Client: The target is a bacterial YCII-related domain-containing protein.

Its sequence is: MILLLRNRATPEQLELMLQQHKFYIKTAVDLERRVLVGGGDLHYDCEQALLADGSRQENIWAASFMPATGKMIFESIVNLRPRQNRKMEILDPNIRERVSQLIMEFLGNL

The starting minibinder is: SNEIEQKLREIEHVIKYLAGELKRAKTPAEFKKYREKFSLIIEYLEFLLKKVKDRKARRTIRRLLRKARALEEAAQ

In silico complex, binder last:
Amino acid sequence: MILLLRNRATPEQLELMLQQHKFYIKTAVDLERRVLVGGGDLHYDCEQALLADGSRQENIWAASFMPATGKMIFESIVNLRPRQNRKMEILDPNIRERVSQLIMEFLGNL
Amino acid sequence: SNEIEQKLREIEHVIKYLAGELKRAKTPAEFKKYREKFSLIIEYLEFLLKKVKDRKARRTIRRLLRKARALEEAAQ
């Protein structure tokens, strides 16, 4: 189930987000508004939910999160930007750290 | 294999979304933005084609390449 969160998830919400892939969550975050969307099949779906909620694409970054280990993978087509981020991975370590911190705050240690 | 199929489904959704956005583009800056996004997608699909061995996945990559190249040209 795709969920939009403005603050830390409950354990029940985390379980709903895990329904599609069982061991990891597809997620996208708005770093400016501090909003997270997680769950479902694709990072694309999470990005679309953020855009519908009023996010700007330049503030949206995607990752996959494994709650059991705290591991994150920052590869997604959502991360492509012609000048700022020319690969699927989040290249800027400051952006990657901010995304990582937001994901841990919302979904970590539940 | 399952990971490559998932990546290709996501790329196809993004290409379709950007195609819709391109139809609504009005300024030279907007056309340039979409052209550059398609160029990055093409570069990535070309990279995947060099690495992926599965024949079904390779057919999908070639189909997406044709679509992305046509859209990049339309954004000129």

Consultant: All structures and outcomes here are computed predictions, so real binding may differ.

Client: What happens when the binder's glutamate 10 goes to leucine and glutamate 36 to valine?

Consultant: The mutant underperforms badly in silico, with no reliable placement on the target. In the starting binder, Glu10 on the first helix hydrogen-bonds to the backbone of target His43 and Tyr44, while Glu36 on the second forms a salt bridge with target Arg83. Hydrocarbon side chains can do neither, though either mutation could be responsible.

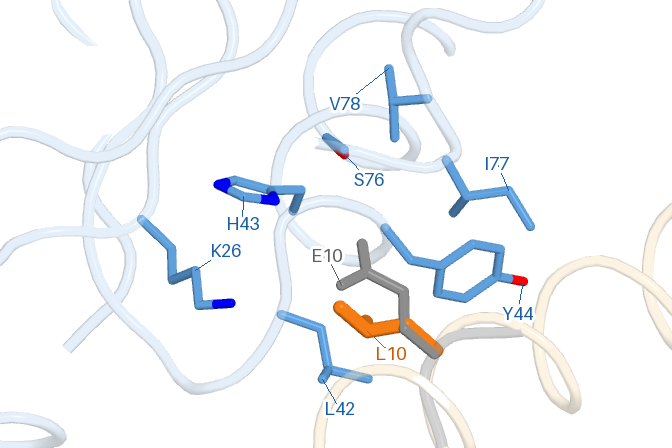
Glutamate 10 to leucine is overlaid on the earlier pose near target His43 and Tyr44, with the old side chain gray, the new one orange and target residues blue. Each close-up shows one of several predicted models, with close polar atoms joined by dashes; the text follows the consensus of the predictions, so the two can differ.

Client: And lysine 7 to leucine with glutamate 10 to aspartate?

Consultant: This pair underperforms the starting design. Leu7 trades a salt bridge with target Glu75 for packing against target Met88. The shorter Asp10 keeps the backbone hydrogen bond to target Tyr44 but loses the one to His43. The lost polar contacts may outweigh the new packing.

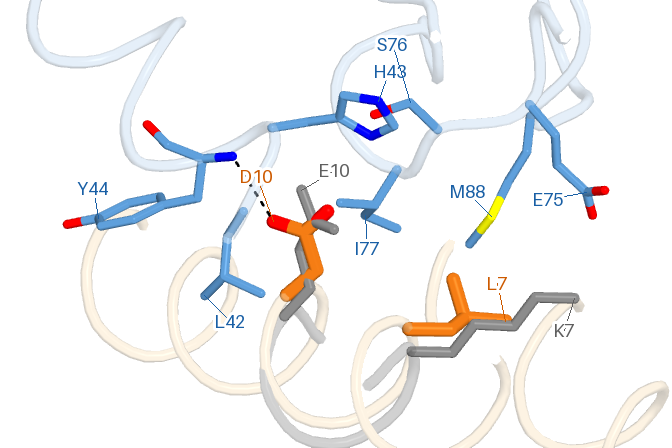
Lysine 7 to leucine and glutamate 10 to aspartate appear with target His43, Tyr44, Glu75 and Met88.

Client: What about histidine 13 to phenylalanine?

Consultant: It underperforms by a wide margin. His13, on the binder's first helix, rests against target Leu42 and Tyr44. Phenylalanine keeps a ring but drops the polar nitrogens, which may matter here, although the mutant's complex is too uncertain to show why.

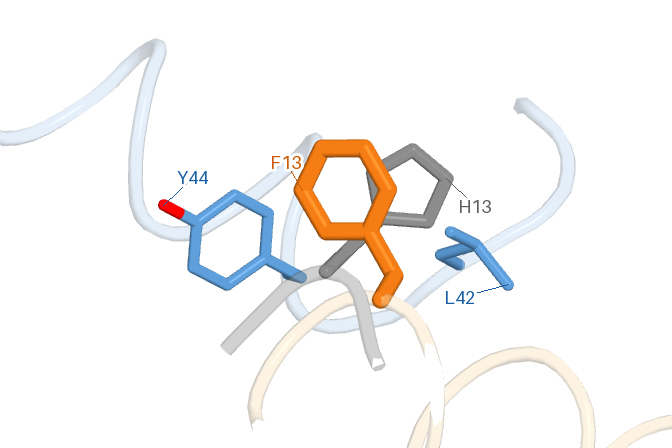
Histidine 13 to phenylalanine is shown beside target Leu42 and Tyr44.

Client: How do arginine 9 to valine, glutamate 36 to phenylalanine and lysine 37 to arginine fare?

Consultant: Together they underperform severely, and no convincing complex emerges. The binder gives up the charges that pair Arg9 with target Asp41 and Glu36 with target Arg83. Positions 36 and 37 both lie against target Pro82, so crowding is also possible.

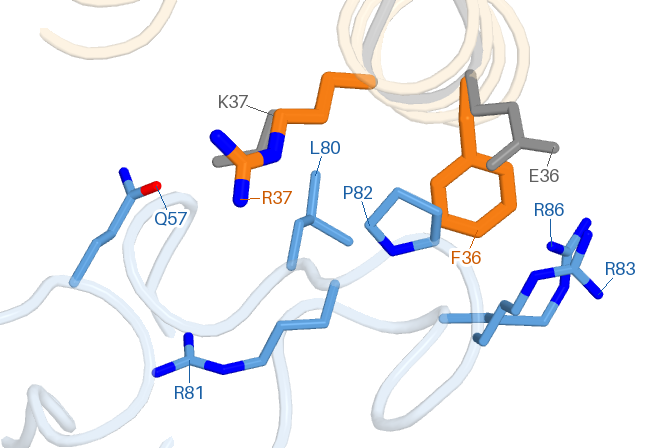
Glutamate 36 to phenylalanine and lysine 37 to arginine are overlaid on the earlier pose near target Pro82 and Arg83.

Client: Suppose lysine 7 goes to glycine, isoleucine 11 to arginine and glutamate 36 to leucine?

Consultant: That mutant greatly underperforms, and its position on the target is unresolved. It removes the partners of target Glu75 and Arg83, and puts a charge where binder Ile11 meets the hydrophobic target Ile77. Glycine may also loosen the helix.

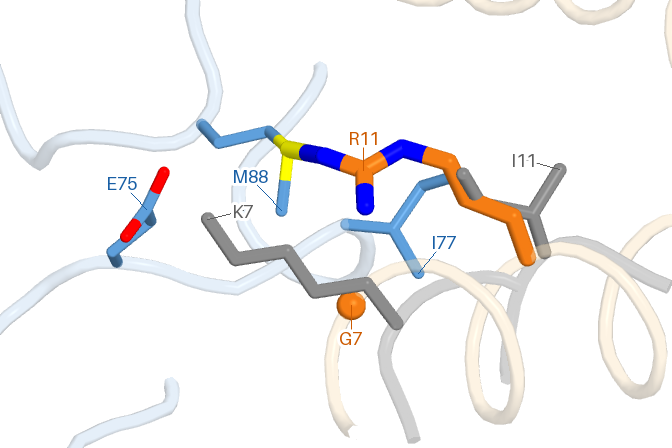
Lysine 7 to glycine and isoleucine 11 to arginine appear with target Glu75, Ile77 and Met88.

Client: What comes of glutamate 10 to serine, isoleucine 11 to valine and leucine 40 to glycine?

Consultant: They underperform heavily in silico, without a dependable pose. All three shrink side chains: binder positions 10 and 11 cover target Ile77, and binder Leu40 lies against the target loop at Leu80, Arg81, Pro82 and Arg86. Stripping packing from both helices is the likely cost.

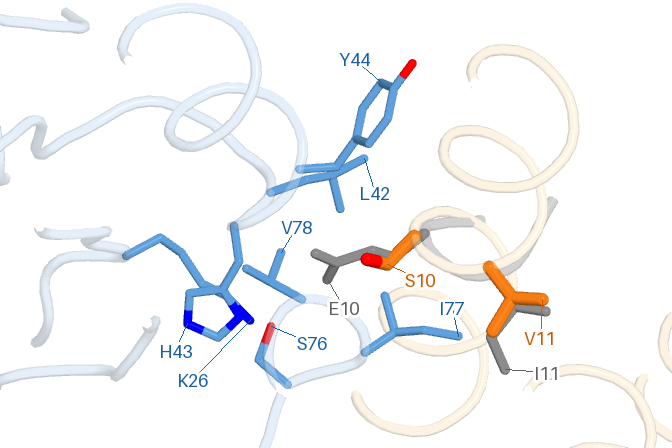
Glutamate 10 to serine and isoleucine 11 to valine are drawn near target Leu42, Tyr44 and Ile77.

Client: And histidine 13 to lysine?

Consultant: This mutant outperforms the start in silico and becomes the best design so far. Lys13 still packs against target Leu42 and Tyr44 and adds a salt bridge to Asp45, although binder Glu10 loses its packing with target His43. A long carbon stem with a positive tip seems to suit a hydrophobic patch bordered by an acid.

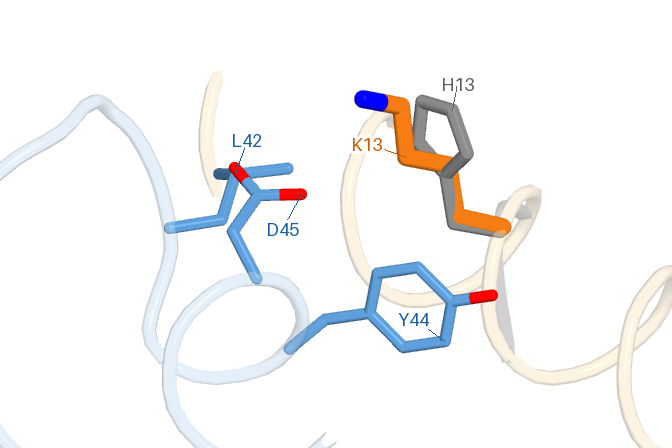
Histidine 13 to lysine is shown with target Leu42, Tyr44 and Asp45.

Client: What does isoleucine 41 to valine do on top of that?

Consultant: It underperforms the Lys13 design. Ile41 reaches from the binder's second helix to target Ile77, whereas valine, one carbon smaller, makes no lasting contact. That extra reach appears to matter.

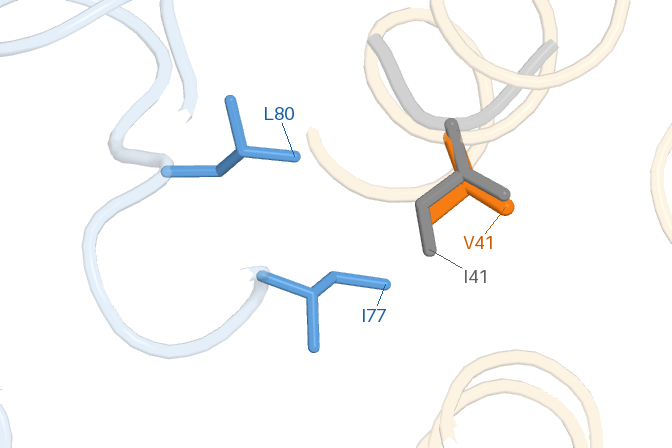
Isoleucine 41 to valine appears beside target Ile77 and Leu80.

Client: How about arginine 9 to aspartate with glutamate 10 to methionine?

Consultant: The pair underperforms sharply and cannot be placed with confidence. Asp9 would face target Asp41 with a like charge, turning attraction into probable repulsion, and Met10 lacks the carboxylate that hydrogen-bonds to the target backbone.

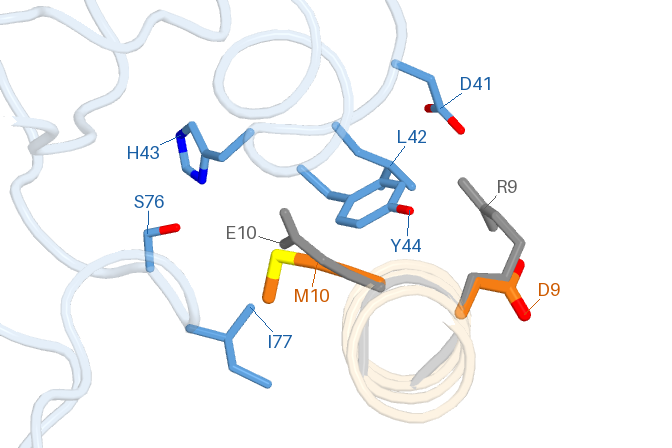
Arginine 9 to aspartate and glutamate 10 to methionine are overlaid on the earlier pose near target Asp41, His43 and Tyr44.

Client: And arginine 9 to proline, glutamate 10 to arginine and tyrosine 17 to phenylalanine?

Consultant: Again the mutant underperforms drastically, leaving no trustworthy complex. Proline removes the bridge to target Asp41 and tends to break helices, while Arg10 reverses a charge. Phe17 drops the hydroxyl from a ring lying against target Tyr44 and Gln48. Their effects cannot be separated.

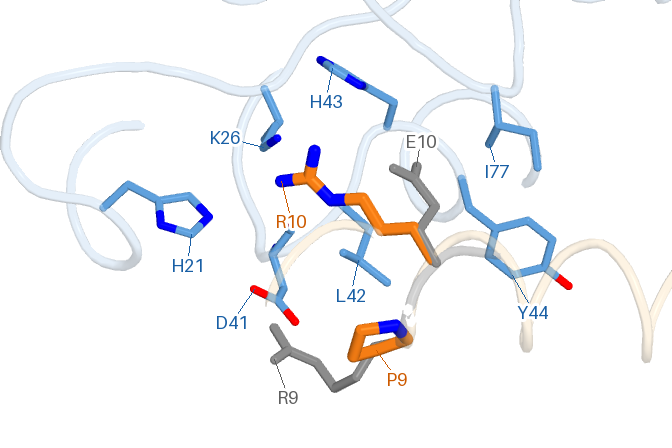
Arginine 9 to proline and glutamate 10 to arginine are overlaid on the earlier pose near target Asp41, Leu42 and His43.

Client: What happens with lysine 13 to asparagine?

Consultant: Asparagine underperforms by a large margin. It still touches target Tyr44 but loses both Leu42 and the salt bridge to Asp45, even as binder Glu10 regains its packing with target His43. Polarity alone seems insufficient at position 13.

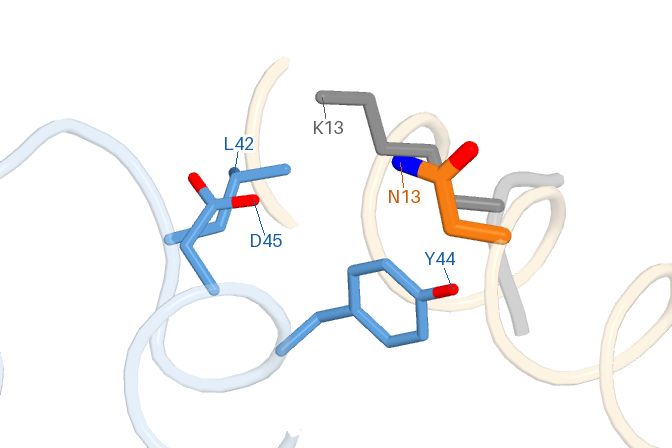
Lysine 13 to asparagine is drawn with target Leu42, Tyr44 and Asp45.

Client: What about glutamine 6 to isoleucine with lysine 37 to leucine?

Consultant: They outperform the best design so far, and both are carried forward. Binder position 6 exchanges hydrogen bonds to target Tyr24 and Lys26 for packing against His21, while binder Glu3 picks up a hydrogen bond to target Tyr24. Leu37 gives up a hydrogen bond to target Gln57, keeps Pro82 and adds Leu80. Better hydrophobic coverage at either site could explain the gain.

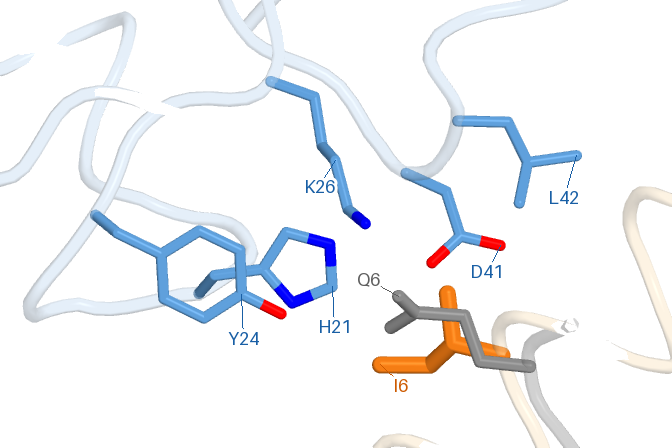
Glutamine 6 to isoleucine appears with target His21, Tyr24 and Lys26.

Client: And serine 1 to alanine with glutamate 10 to glycine?

Consultant: The mutant roughly ties in silico and is not kept. Binder position 1 has no stable target contact either way. Gly10 loses the backbone hydrogen bonds and only grazes target Leu42 and Ile77. Binder Lys13 also loses its bridge to target Asp45, and binder Val14 its contact with target Tyr44. The contacts do not explain the tie, but it shows that an acid at position 10 is dispensable in this design.

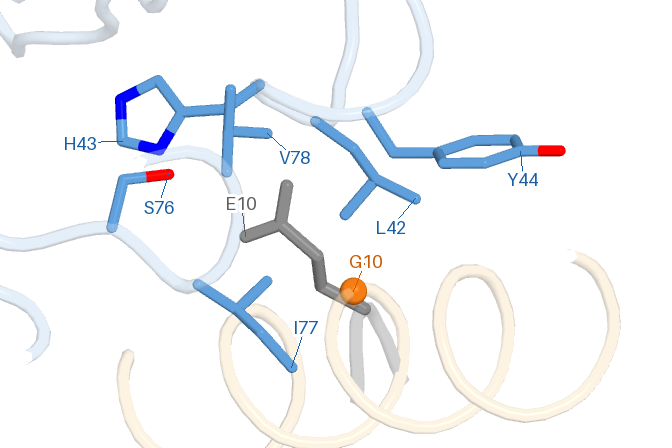
Glutamate 10 to glycine is shown near target Leu42, His43, Tyr44 and Ile77.

Client: How do lysine 7 to leucine, glutamate 10 to aspartate and lysine 33 to tryptophan fare?

Consultant: The trio outperforms in silico and becomes the best design so far. On the second helix, Trp33 settles against target Pro82, which lysine only brushes. Asp10 packs against target Leu42, His43 and Ile77 and hydrogen-bonds to the Tyr44 backbone. Leu7 skims target Met88, and binder Arg9 takes over from Lys13 against target Leu42. The salt bridges to target Glu75 and Asp45 disappear.

Aromatic rings pack well against proline, and the other two mutations underperform as a pair in the starting design, so Trp33 is a plausible contributor. However, the binder now differs elsewhere too, so this does not isolate it.

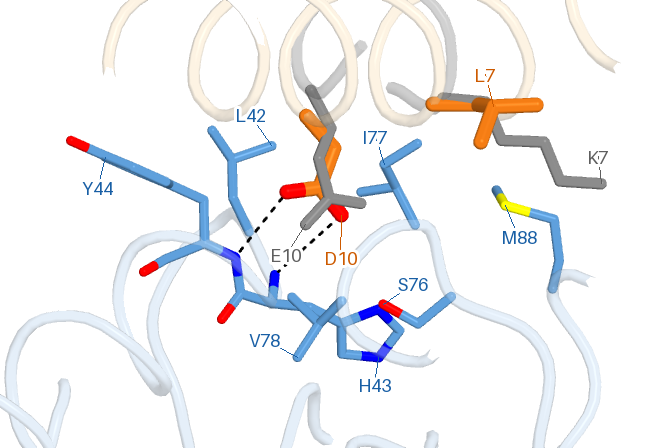
Lysine 7 to leucine and glutamate 10 to aspartate are drawn with target His43, Tyr44, Ile77 and Met88.

Client: What does isoleucine 41 to tryptophan do?

Consultant: It underperforms steeply. Trp41 keeps target Ile77 and adds Leu80, but binder Glu3 loses its hydrogen bond to target Tyr24, and binder Asp10 its packing with target His43. The bulky ring may nudge the first helix out of place.

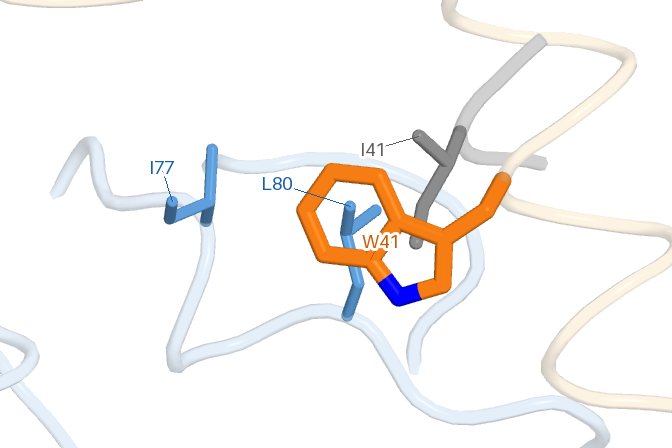
Isoleucine 41 to tryptophan appears beside target Ile77 and Leu80.

Client: And asparagine 2 to threonine, isoleucine 6 to leucine and lysine 13 to glycine?

Consultant: This combination underperforms. Binder position 2 stays off the interface and Leu6 retains target His21, but Gly13 hardly reaches target Tyr44. Although Leu7 packs more fully against target Met88, binder Glu3, Tyr17 and Ile41 lose contacts with target Tyr24, Tyr44 and Ile77, respectively. A more flexible helix is one possible cause.

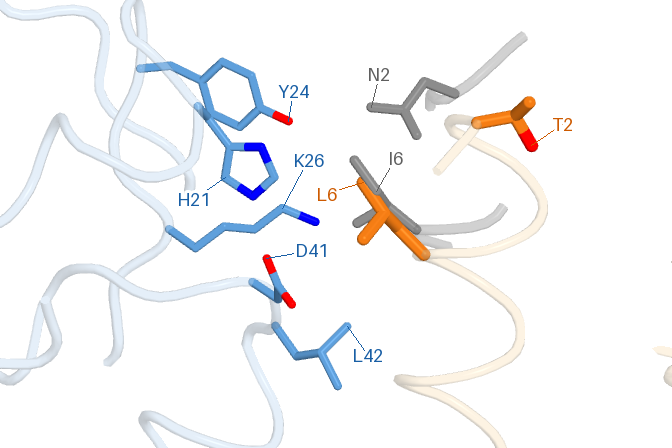
Asparagine 2 to threonine and isoleucine 6 to leucine are shown with target His21 and Tyr24.

Client: What about leucine 37 to methionine?

Consultant: It comes out about level in silico, so leucine stays. Met37 keeps target Leu80 and Pro82 and adds Arg81 without evident benefit, suggesting that either hydrophobic side chain serves.

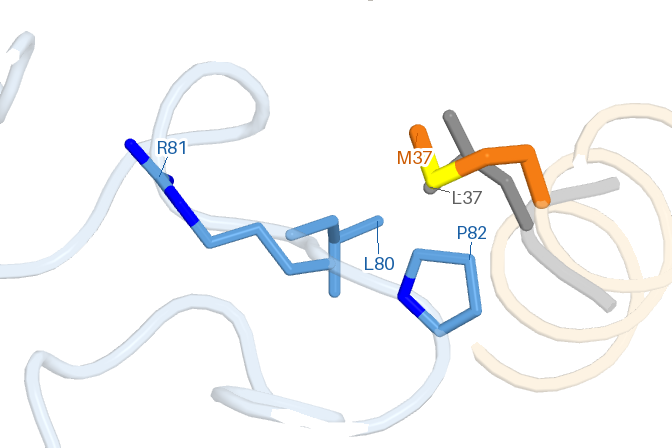
Leucine 37 to methionine is drawn with target Leu80, Arg81 and Pro82.

Client: Which design is best overall?

Consultant: The one that has acquired Ile6, Leu7, Asp10, Lys13, Trp33 and Leu37. It far outperforms the start in silico, with a confidently predicted interface.

Its sequence is: SNEIEILLRDIEKVIKYLAGELKRAKTPAEFKWYRELFSLIIEYLEFLLKKVKDRKARRTIRRLLRKARALEEAAQ

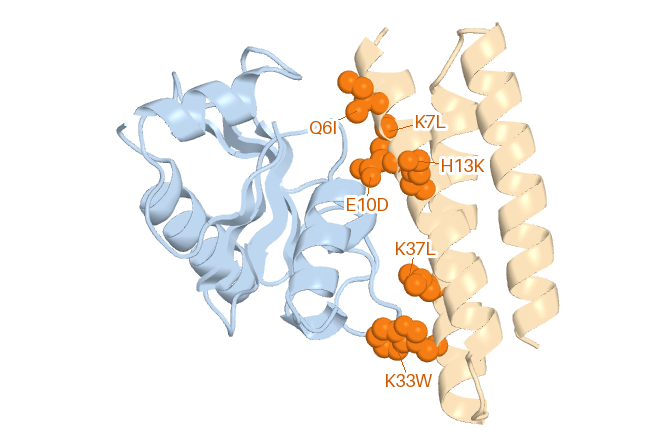
The final complex shows the target in pale blue and the binder in pale orange, with side chains that differ from the start as orange spheres.

Client: So what does this target want from a binder?

Consultant: The predictions favor two helices sharing a largely hydrophobic interface. On the first, binder Ile11 and Val14 cover target Ile77, while binder Lys13, Val14 and Tyr17 gather around target Tyr44. Binder Ile6 meets target His21, and polar contacts link binder Glu3 to target Tyr24 and binder Arg9 to target Asp41. Lysine is the best residue tried at position 13, although its salt bridge does not persist. Position 10 accommodates an acid or, in one design, glycine.

On the second helix, they favor nonpolar side chains at 33, 37 and 40 against the target's loop around Leu80 and Pro82, with the binder's own Tyr44 against target Met88. Position 41 prefers isoleucine to both a smaller and a bulkier side chain.

The clearest things to avoid are phenylalanine or asparagine at 13 and valine or tryptophan at 41. Combined mutants also argue, less directly, against replacing Arg9, putting leucine, methionine or arginine at 10, adding a charge at 11, or removing the side chain at 40.